The starting design was a minibinder of 91 residues, built from three helices, that had no reliably predicted position on its target, adenosylmethionine decarboxylase from Acidobacteriota. The target sequence used here may represent only one domain of the enzyme.

Target sequence: MVIREAPILYSVDLGECEALAALKPEDIIATFASALERAGATVVQTLSHAYPGAGLTSVLVLRESHAVLHTWPETGTVNIDIFSCSTRLKSLEAVNELSRFLGARQVSVQEIPRADGHSAGVPSQPRA

Starting design: NAAARGLYSSAEDLGEKAERVLRDGSLSREEKLRRLRSLLRGLRALARVARRTEEELPPGSEEAREFRRAYREAERRIREVRALIREAAAQ

Computed backbone of the complex, before any changes:
Amino acid sequence: MVIREAPILYSVDLGECEALAALKPEDIIATFASALERAGATVVQTLSHAYPGAGLTSVLVLRESHAVLHTWPETGTVNIDIFSCSTRLKSLEAVNELSRFLGARQVSVQEIPRADGHSAGVPSQPRA
Amino acid sequence: NAAARGLYSSAEDLGEKAERVLRDGSLSREEKLRRLRSLLRGLRALARVARRTEEELPPGSEEAREFRRAYREAERRIREVRALIREAAAQ
């Protein structure tokens, strides 16, 4: 048995996203949110910023975690960070679904355990 | 606040990716510059989201402080990536 459930950062790079430039930012956000929900998350809120031609940055707040999505249409690249505290969230299934929607031809995934607060400077909860 | 933590961690991640881009010997100077400039735009977007969210919260609240910390991290990484762009241009 794992001694405790450690948070895992899924750091994902999608390359050669052939559909990216043609997709509306709101459709990308909605697709990712739906993919996360099918993977076991509950999306509570999104915080987003998009400029025409400059890409999209979106933070998706989940009941038990969060995800951050960045797009760079000029390079056909999408970066996804999913911070997961639970095995209930099938993060890679959500990534695969979004990858197909974007037409990504390259996928790179790193799974980085966060058992020791490795994300230096990540604000801790101020009190219990 | 999960959103503030996400913004902070993403700023760290983009900054670390920028360092890897500069050191990637398989990339041409032009490809390094294109990738670094894209990462810079991403960091600027993170900073704007953090700042806008902070401004919607009560001044001095703990949540506002968390978003301000994320904003500051994004700004620090912006400065670092601008320096990496200068280094790449000199290659």

All structures and effects on binding described here were computed with a predictive model, and none was measured. Each round made one replacement in the working design, meaning the best binder found up to that point, and was judged against it.

## Round 1: L7W

Replacing Leu7 in the binder's first helix with tryptophan reduced predicted binding. The change put a large aromatic ring where a branched aliphatic side chain had been. Neither version could be placed on the target with confidence, so no particular contact accounted for the loss, and Leu7 stayed.

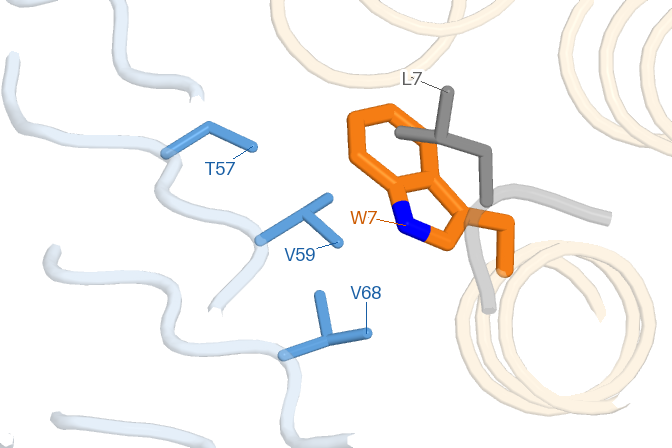
The L7W replacement with target residues Thr57, Val59 and Val68, showing the old side chain in gray, the new one in orange and the target's residues in blue. Only one of the repeated predictions is pictured each time, with dashes for its possible hydrogen bonds; the text counts only contacts that most of the models share.

## Round 2: G6H

G6H, at the adjacent position in the first helix, gave a predicted loss. Histidine added a polar ring where glycine had no side chain, but the binder's position remained uncertain, leaving no contacts to interpret. The replacement was discarded.

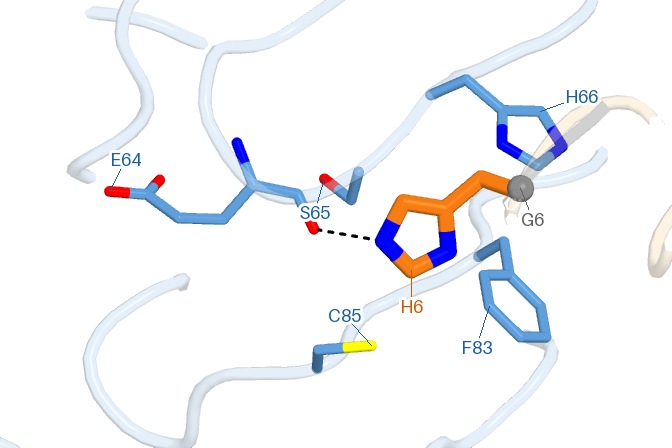
G6H with target residues Glu64, Ser65, His66, Phe83 and Cys85.

## Round 3: G6W

With tryptophan in place of the binder's Gly6, the modelled interface deteriorated. This larger, more hydrophobic ring did no more than histidine to establish a dependable pose, and the starting sequence remained the working design.

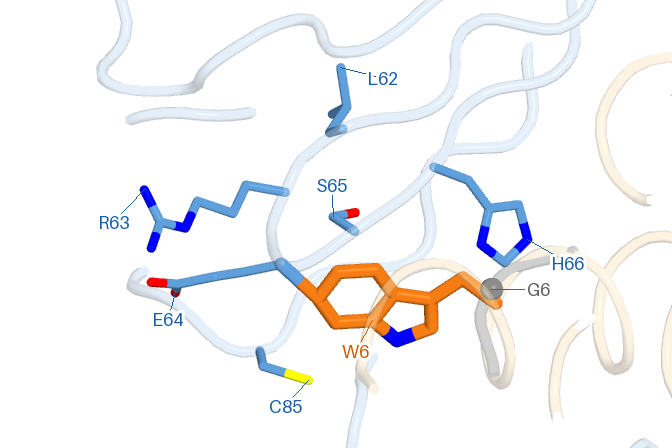
G6W with the target stretch from Leu62 to His66, together with Cys85.

## Round 4: S10K

S10K was predicted to diminish binding. One turn further along the first helix, it exchanged a small hydroxyl side chain for a long, positively charged one. The complex was poorly defined both before and after, so the cause was unclear. Ser10 was retained.

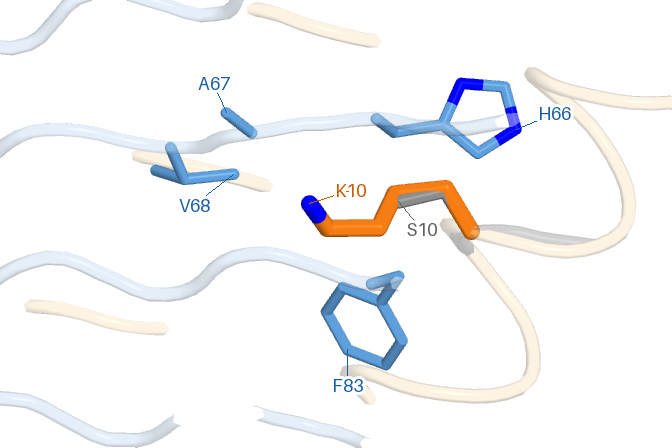
S10K alongside His66, Ala67, Val68 and Phe83 of the target.

## Round 5: G42N

Changing Gly42 in the binder's second helix to asparagine improved predicted binding. The binder now took up a well-defined position against the target's strands, with Asn42 resting on target His70 and forming hydrogen bonds to target Trp72 and Asn79.

Asparagine's short amide can both donate and accept hydrogen bonds, which suits a patch of nitrogen-containing rings and another amide. Because such bonds are directional, they plausibly helped to fix one orientation of the helix. G42N was carried forward.

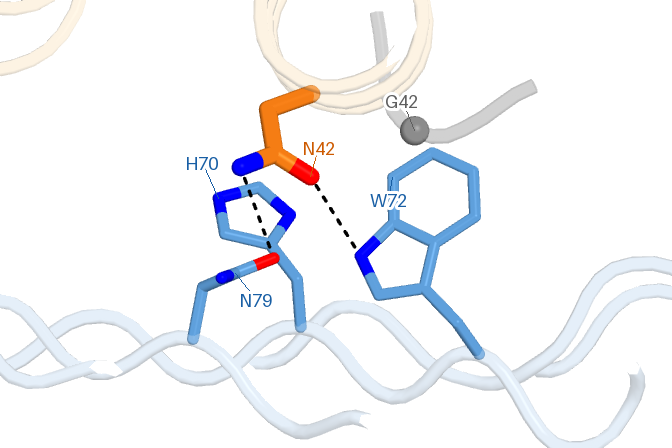
G42N with target residues His70, Trp72 and Asn79.

## Round 6: A45Y

A45Y produced a large predicted loss. In the working design, Ala45 lay one helical turn from Asn42 and sat against target Thr57. With tyrosine there, the binder could no longer be placed reliably. A methyl group lets a helix approach a sheet closely, and the phenol ring probably needed more room than this site offered. Alanine was kept.

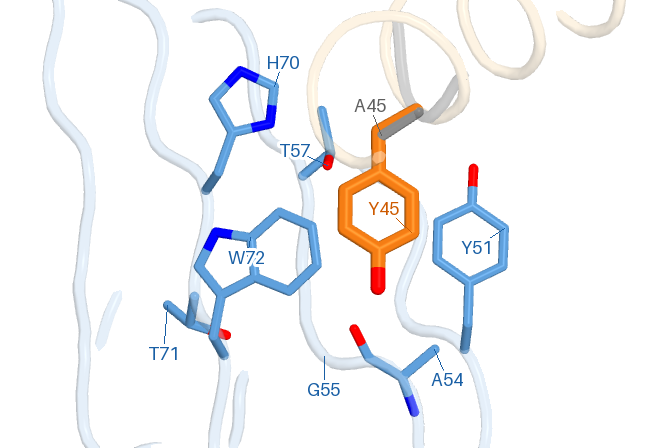
A45Y among target residues including Tyr51, Thr57, His70 and Trp72.

## Round 7: A3L

The modelled interface deteriorated sharply when the binder's Ala3 became leucine. Near the start of the first helix, the alanine had been in contact with target Leu47, whereas the variant had no dependable pose. Although two leucines are chemically compatible, the extra bulk may have pushed the helix away from a surface it already reached. The replacement was rejected.

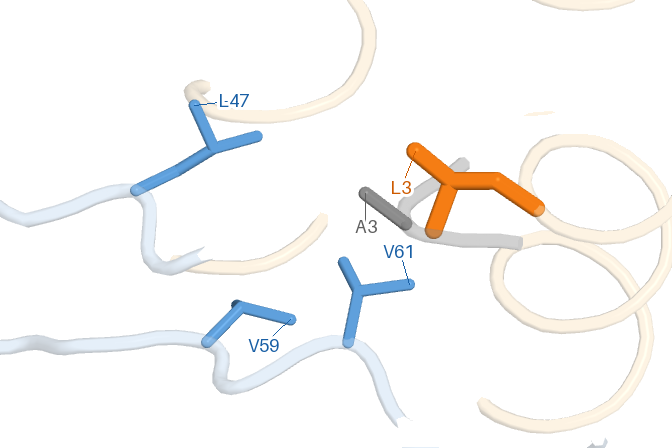
A3L with Leu47, Val59 and Val61 of the target.

## Round 8: V49M

Predicted binding was essentially unchanged by V49M in the second helix. Val49 had lain against target Leu47, His49 and Thr57, and the longer methionine kept those neighbours while also reaching target Ser48. Elsewhere, binder Arg20 gained a contact with target Ile112. The site apparently had room for a flexible hydrophobic chain, but the added contacts brought no clear advantage, and Val49 stayed.

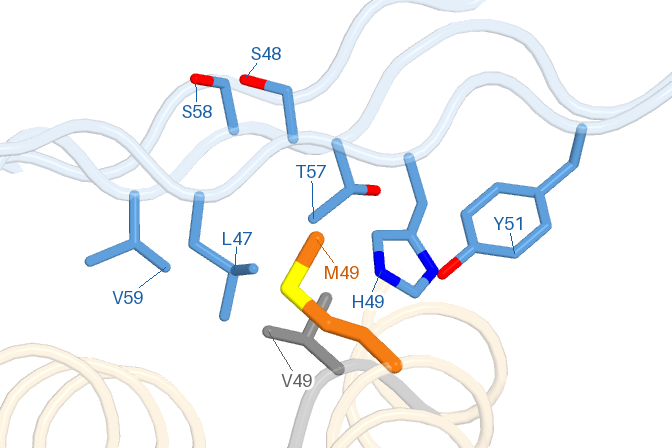
V49M with target residues including Leu47, Ser48, His49 and Thr57.

## Round 9: R41L

Leucine in place of Arg41, in the binder's second helix, reduced predicted binding. The arginine had rested on target Trp72 and formed a salt bridge with Glu74 in a target loop. Leucine instead met target Tyr51, and the binder shifted, with its Arg48 moving from target Tyr51 to target His49.

Binder Asn42 also lost its hydrogen bonds to target Trp72 and Asn79. This suggested that Arg41, besides pairing charges, helped to hold its neighbour in position. The arginine was retained.

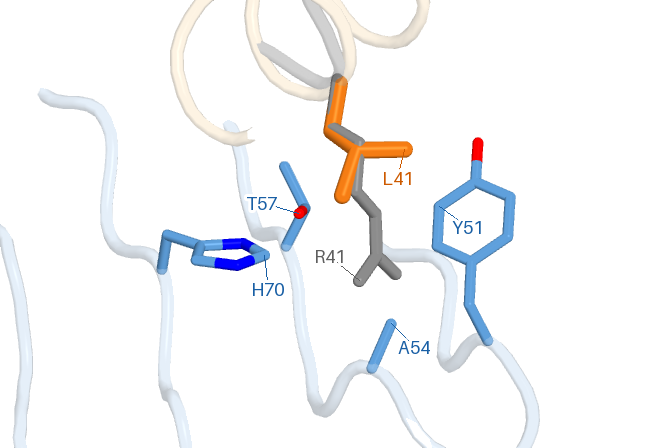
R41L with target residues Tyr51, Ala54, Thr57 and His70.

## Round 10: R41I

R41I was predicted to diminish binding. The arginine's contacts with target Trp72 and Glu74 gave way to a complex too uncertain to interpret. Like leucine, isoleucine is shorter than arginine and cannot form a salt bridge, which offered a likely common explanation for both results. The working design stood.

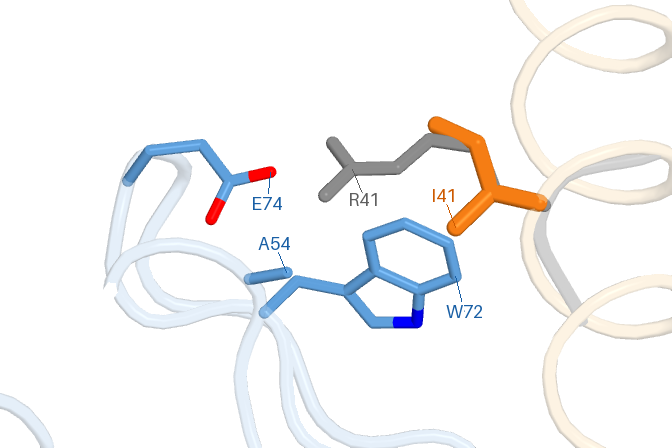
R41I alongside Ala54, Trp72 and Glu74 of the target.

## Round 11: N42F

Exchanging the binder's Asn42 for phenylalanine led to a predicted loss. The amide had touched target His70 and hydrogen-bonded to target Trp72 and Asn79, and without it the binder had no well-defined placement. A phenyl ring can lie against other rings but cannot reproduce those bonds, which probably mattered more here. Asn42 was kept.

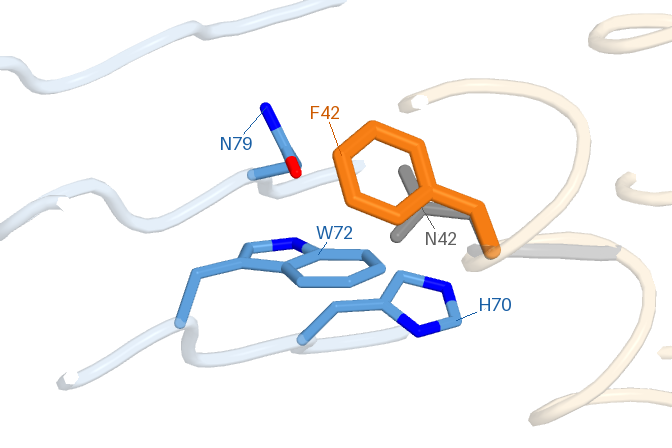
N42F with target residues His70, Trp72 and Asn79.

## Round 12: E12L

E12L, in the first helix, left predicted binding about where it was. Glu12 had only grazed Arg114 in a target loop, and leucine made no persistent contact with the target. The acidic group therefore seemed to contribute little in this design. With nothing gained, the replacement was not adopted.

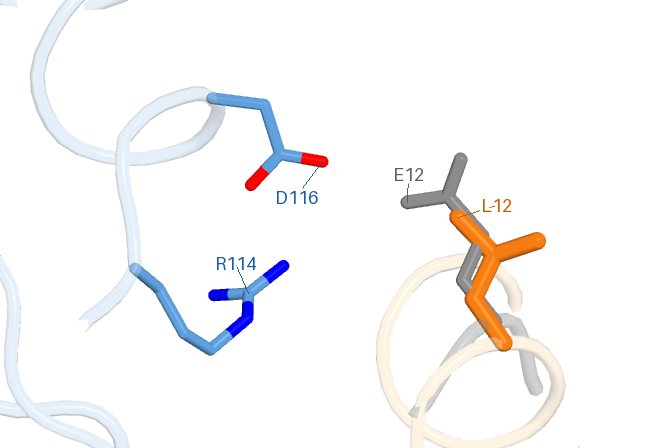
E12L with Arg114 and Asp116 of the target.

## Round 13: N42L

Predicted binding fell steeply with N42L. The variant lacked a reliable pose, whereas the binder's Asn42 had been seated at target His70, Trp72 and Asn79. Leucine resembles asparagine in size and branching but has no polar groups, so this comparison pointed to hydrogen bonding, more than the filling of space, as the asparagine's contribution. The replacement was dropped.

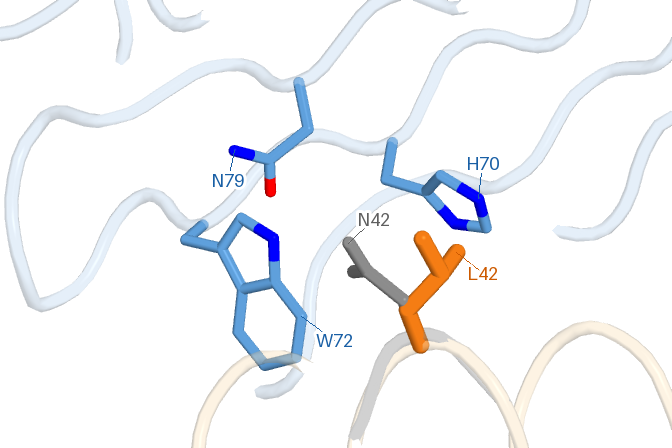
N42L beside target residues His70, Trp72 and Asn79.

## Round 14: F67K

Replacing Phe67 in the binder's third helix with lysine caused a large predicted loss. The ring had lain against target Leu47, and the lysine variant could not be positioned with confidence. A charged side chain is a poor partner for leucine, and removing the ring may also have weakened the packing among the binder's own helices. The result did not separate these possibilities, and Phe67 remained.

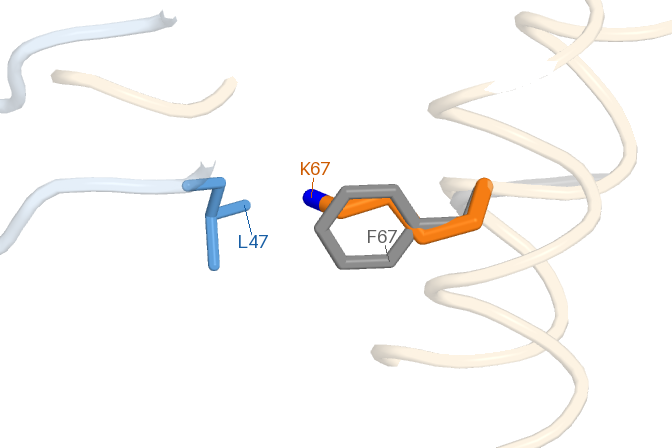
F67K with Leu47 of the target.

## Round 15: R41M

The modelled interface deteriorated when methionine replaced the binder's Arg41. The salt bridge to target Glu74 disappeared, and methionine only brushed target Tyr51, His70 and Trp72. As the binder shifted, its Arg48 gained contact with target His49, its Asp13 left target Leu9, and its Asn42 again lost the hydrogen bonds to target Trp72 and Asn79.

Methionine is flexible and unbranched, yet it fared poorly, as leucine and isoleucine had. This strengthened the inference that arginine's charged tip was important, and Arg41 was kept.

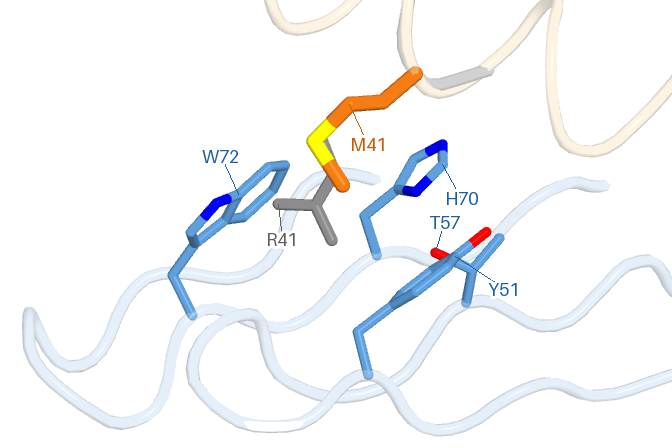
R41M among target residues Tyr51, Thr57, His70 and Trp72.

## Round 16: A45I

A45I greatly reduced predicted binding. The defined pose, in which binder Ala45 touched target Thr57, was lost. An aliphatic side chain had now fared as badly as the aromatic tyrosine, making limited space the simplest explanation for both. The working design kept its alanine.

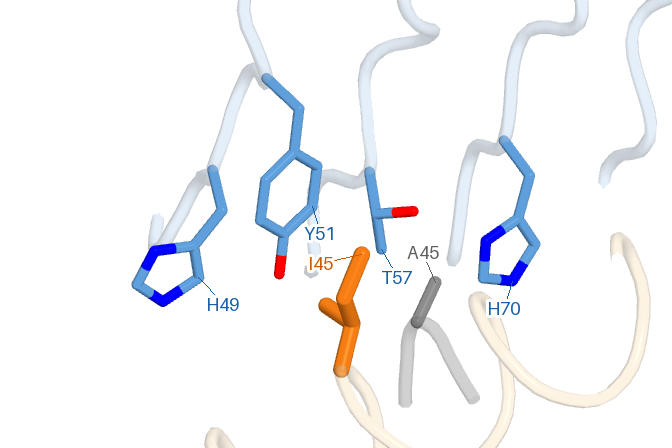
A45I with His49, Tyr51, Thr57 and His70 of the target.

## Round 17: G6A

Alanine in place of the binder's Gly6 was predicted to boost binding substantially. Glycine had made only glancing contact with target His66, whereas the new methyl group settled against it. In the second helix, binder Arg48 gained contact with target His49, while binder Val49 lost its contact with target Thr57.

The methyl group probably filled a small gap, and alanine's stronger preference for helices may also have steadied this segment. Histidine and tryptophan may have been too large for the position, although they were tested before the binder had a defined pose. G6A joined G42N in the working design.

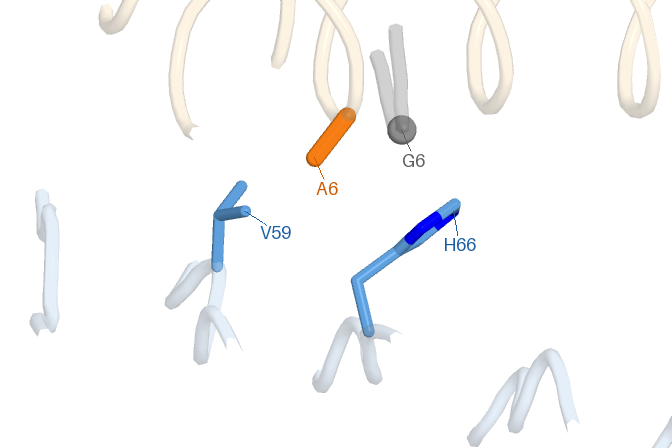
G6A with target residues Val59 and His66.

## Round 18: A4V

A4V, near the start of the first helix, gave a predicted gain. Neither alanine nor valine made lasting contact with the target, but new contacts appeared along the same helix. Binder Leu7 met target Leu47, binder Glu12 lay against target Arg114, and binder Asp13 formed a hydrogen bond with target His66. In the second helix, binder Leu46 lost contact with target His70.

The effect therefore seemed indirect, perhaps a small adjustment in how the first helix was seated, though the contacts did not reveal how valine would cause it. A4V was carried forward.

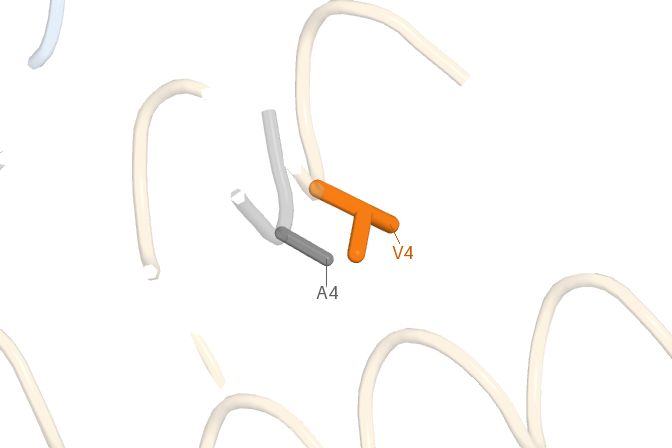
The A4V replacement, with no target residue near enough to be drawn.

## Round 19: N42F

N42F, made this time in the working design containing Val4 and Ala6, markedly reduced predicted binding. The binder kept a defined pose, in which Phe42 touched target His70 and Asn79, but the hydrogen bonds to target Trp72 and Asn79 were gone. Packing was also lost along the first helix, between binder Glu12 and target Arg114 and between binder Lys17 and target Leu9 and Ser11. Even where the ring could be accommodated, it appeared to be a poor substitute for the amide, and Asn42 was retained.

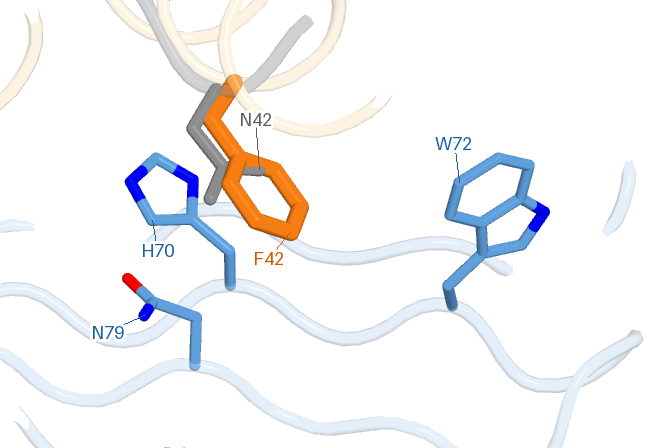
N42F alongside His70, Trp72 and Asn79 of the target.

## The resulting design

The best design overall was the one obtained in round 18, carrying A4V+G6A+G42N. Its predicted binding was far better than that of the starting design, and its interface was modelled with confidence.

Final design: NAAVRALYSSAEDLGEKAERVLRDGSLSREEKLRRLRSLLRNLRALARVARRTEEELPPGSEEAREFRRAYREAERRIREVRALIREAAAQ

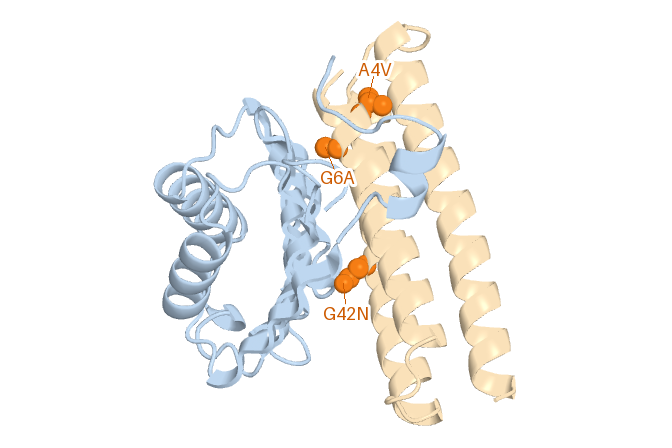
The whole final complex, with the target in pale blue, the binder in pale orange and the side chains that differ from the start as orange spheres.

## What the target wants from a binder

The predictions favored helices lying close against the target's strands and held by specific polar contacts. In the binder's second helix, position 42 called for a short amide, asparagine, resting on target His70 and hydrogen-bonding to target Trp72 and Asn79. Position 41 called for arginine, which lay on target Trp72 and paired with target Glu74. Every hydrophobic replacement tried at these two positions reduced predicted binding.

Alanine was favored at binder positions 3, 6 and 45, facing target Leu47, His66 and Thr57 respectively. All the larger side chains tried there gave predicted losses, and at position 6 glycine appeared too small. Target Leu47 was also met by the binder's hydrophobic Leu7, Val49 and Phe67. Position 49 tolerated methionine, whereas lysine at position 67 was strongly disfavored. Valine was preferred to alanine at binder position 4, despite making no steady contact with the target.

Charged residues completed the final modelled interface. Binder Glu12 and Asp13 formed salt bridges with target Arg114, binder Lys17 paired with target Asp81 and hydrogen-bonded to target Ser11, and binder Arg48 and Arg52 engaged target His49 and Tyr51. Their individual importance was less certain, since only Glu12 was replaced, with little effect at a stage when it hardly reached the target. Overall, the predictions favored preserving the binder's Arg41 and Asn42, keeping nonpolar partners around target Leu47, and avoiding added bulk where an alanine already touched the target.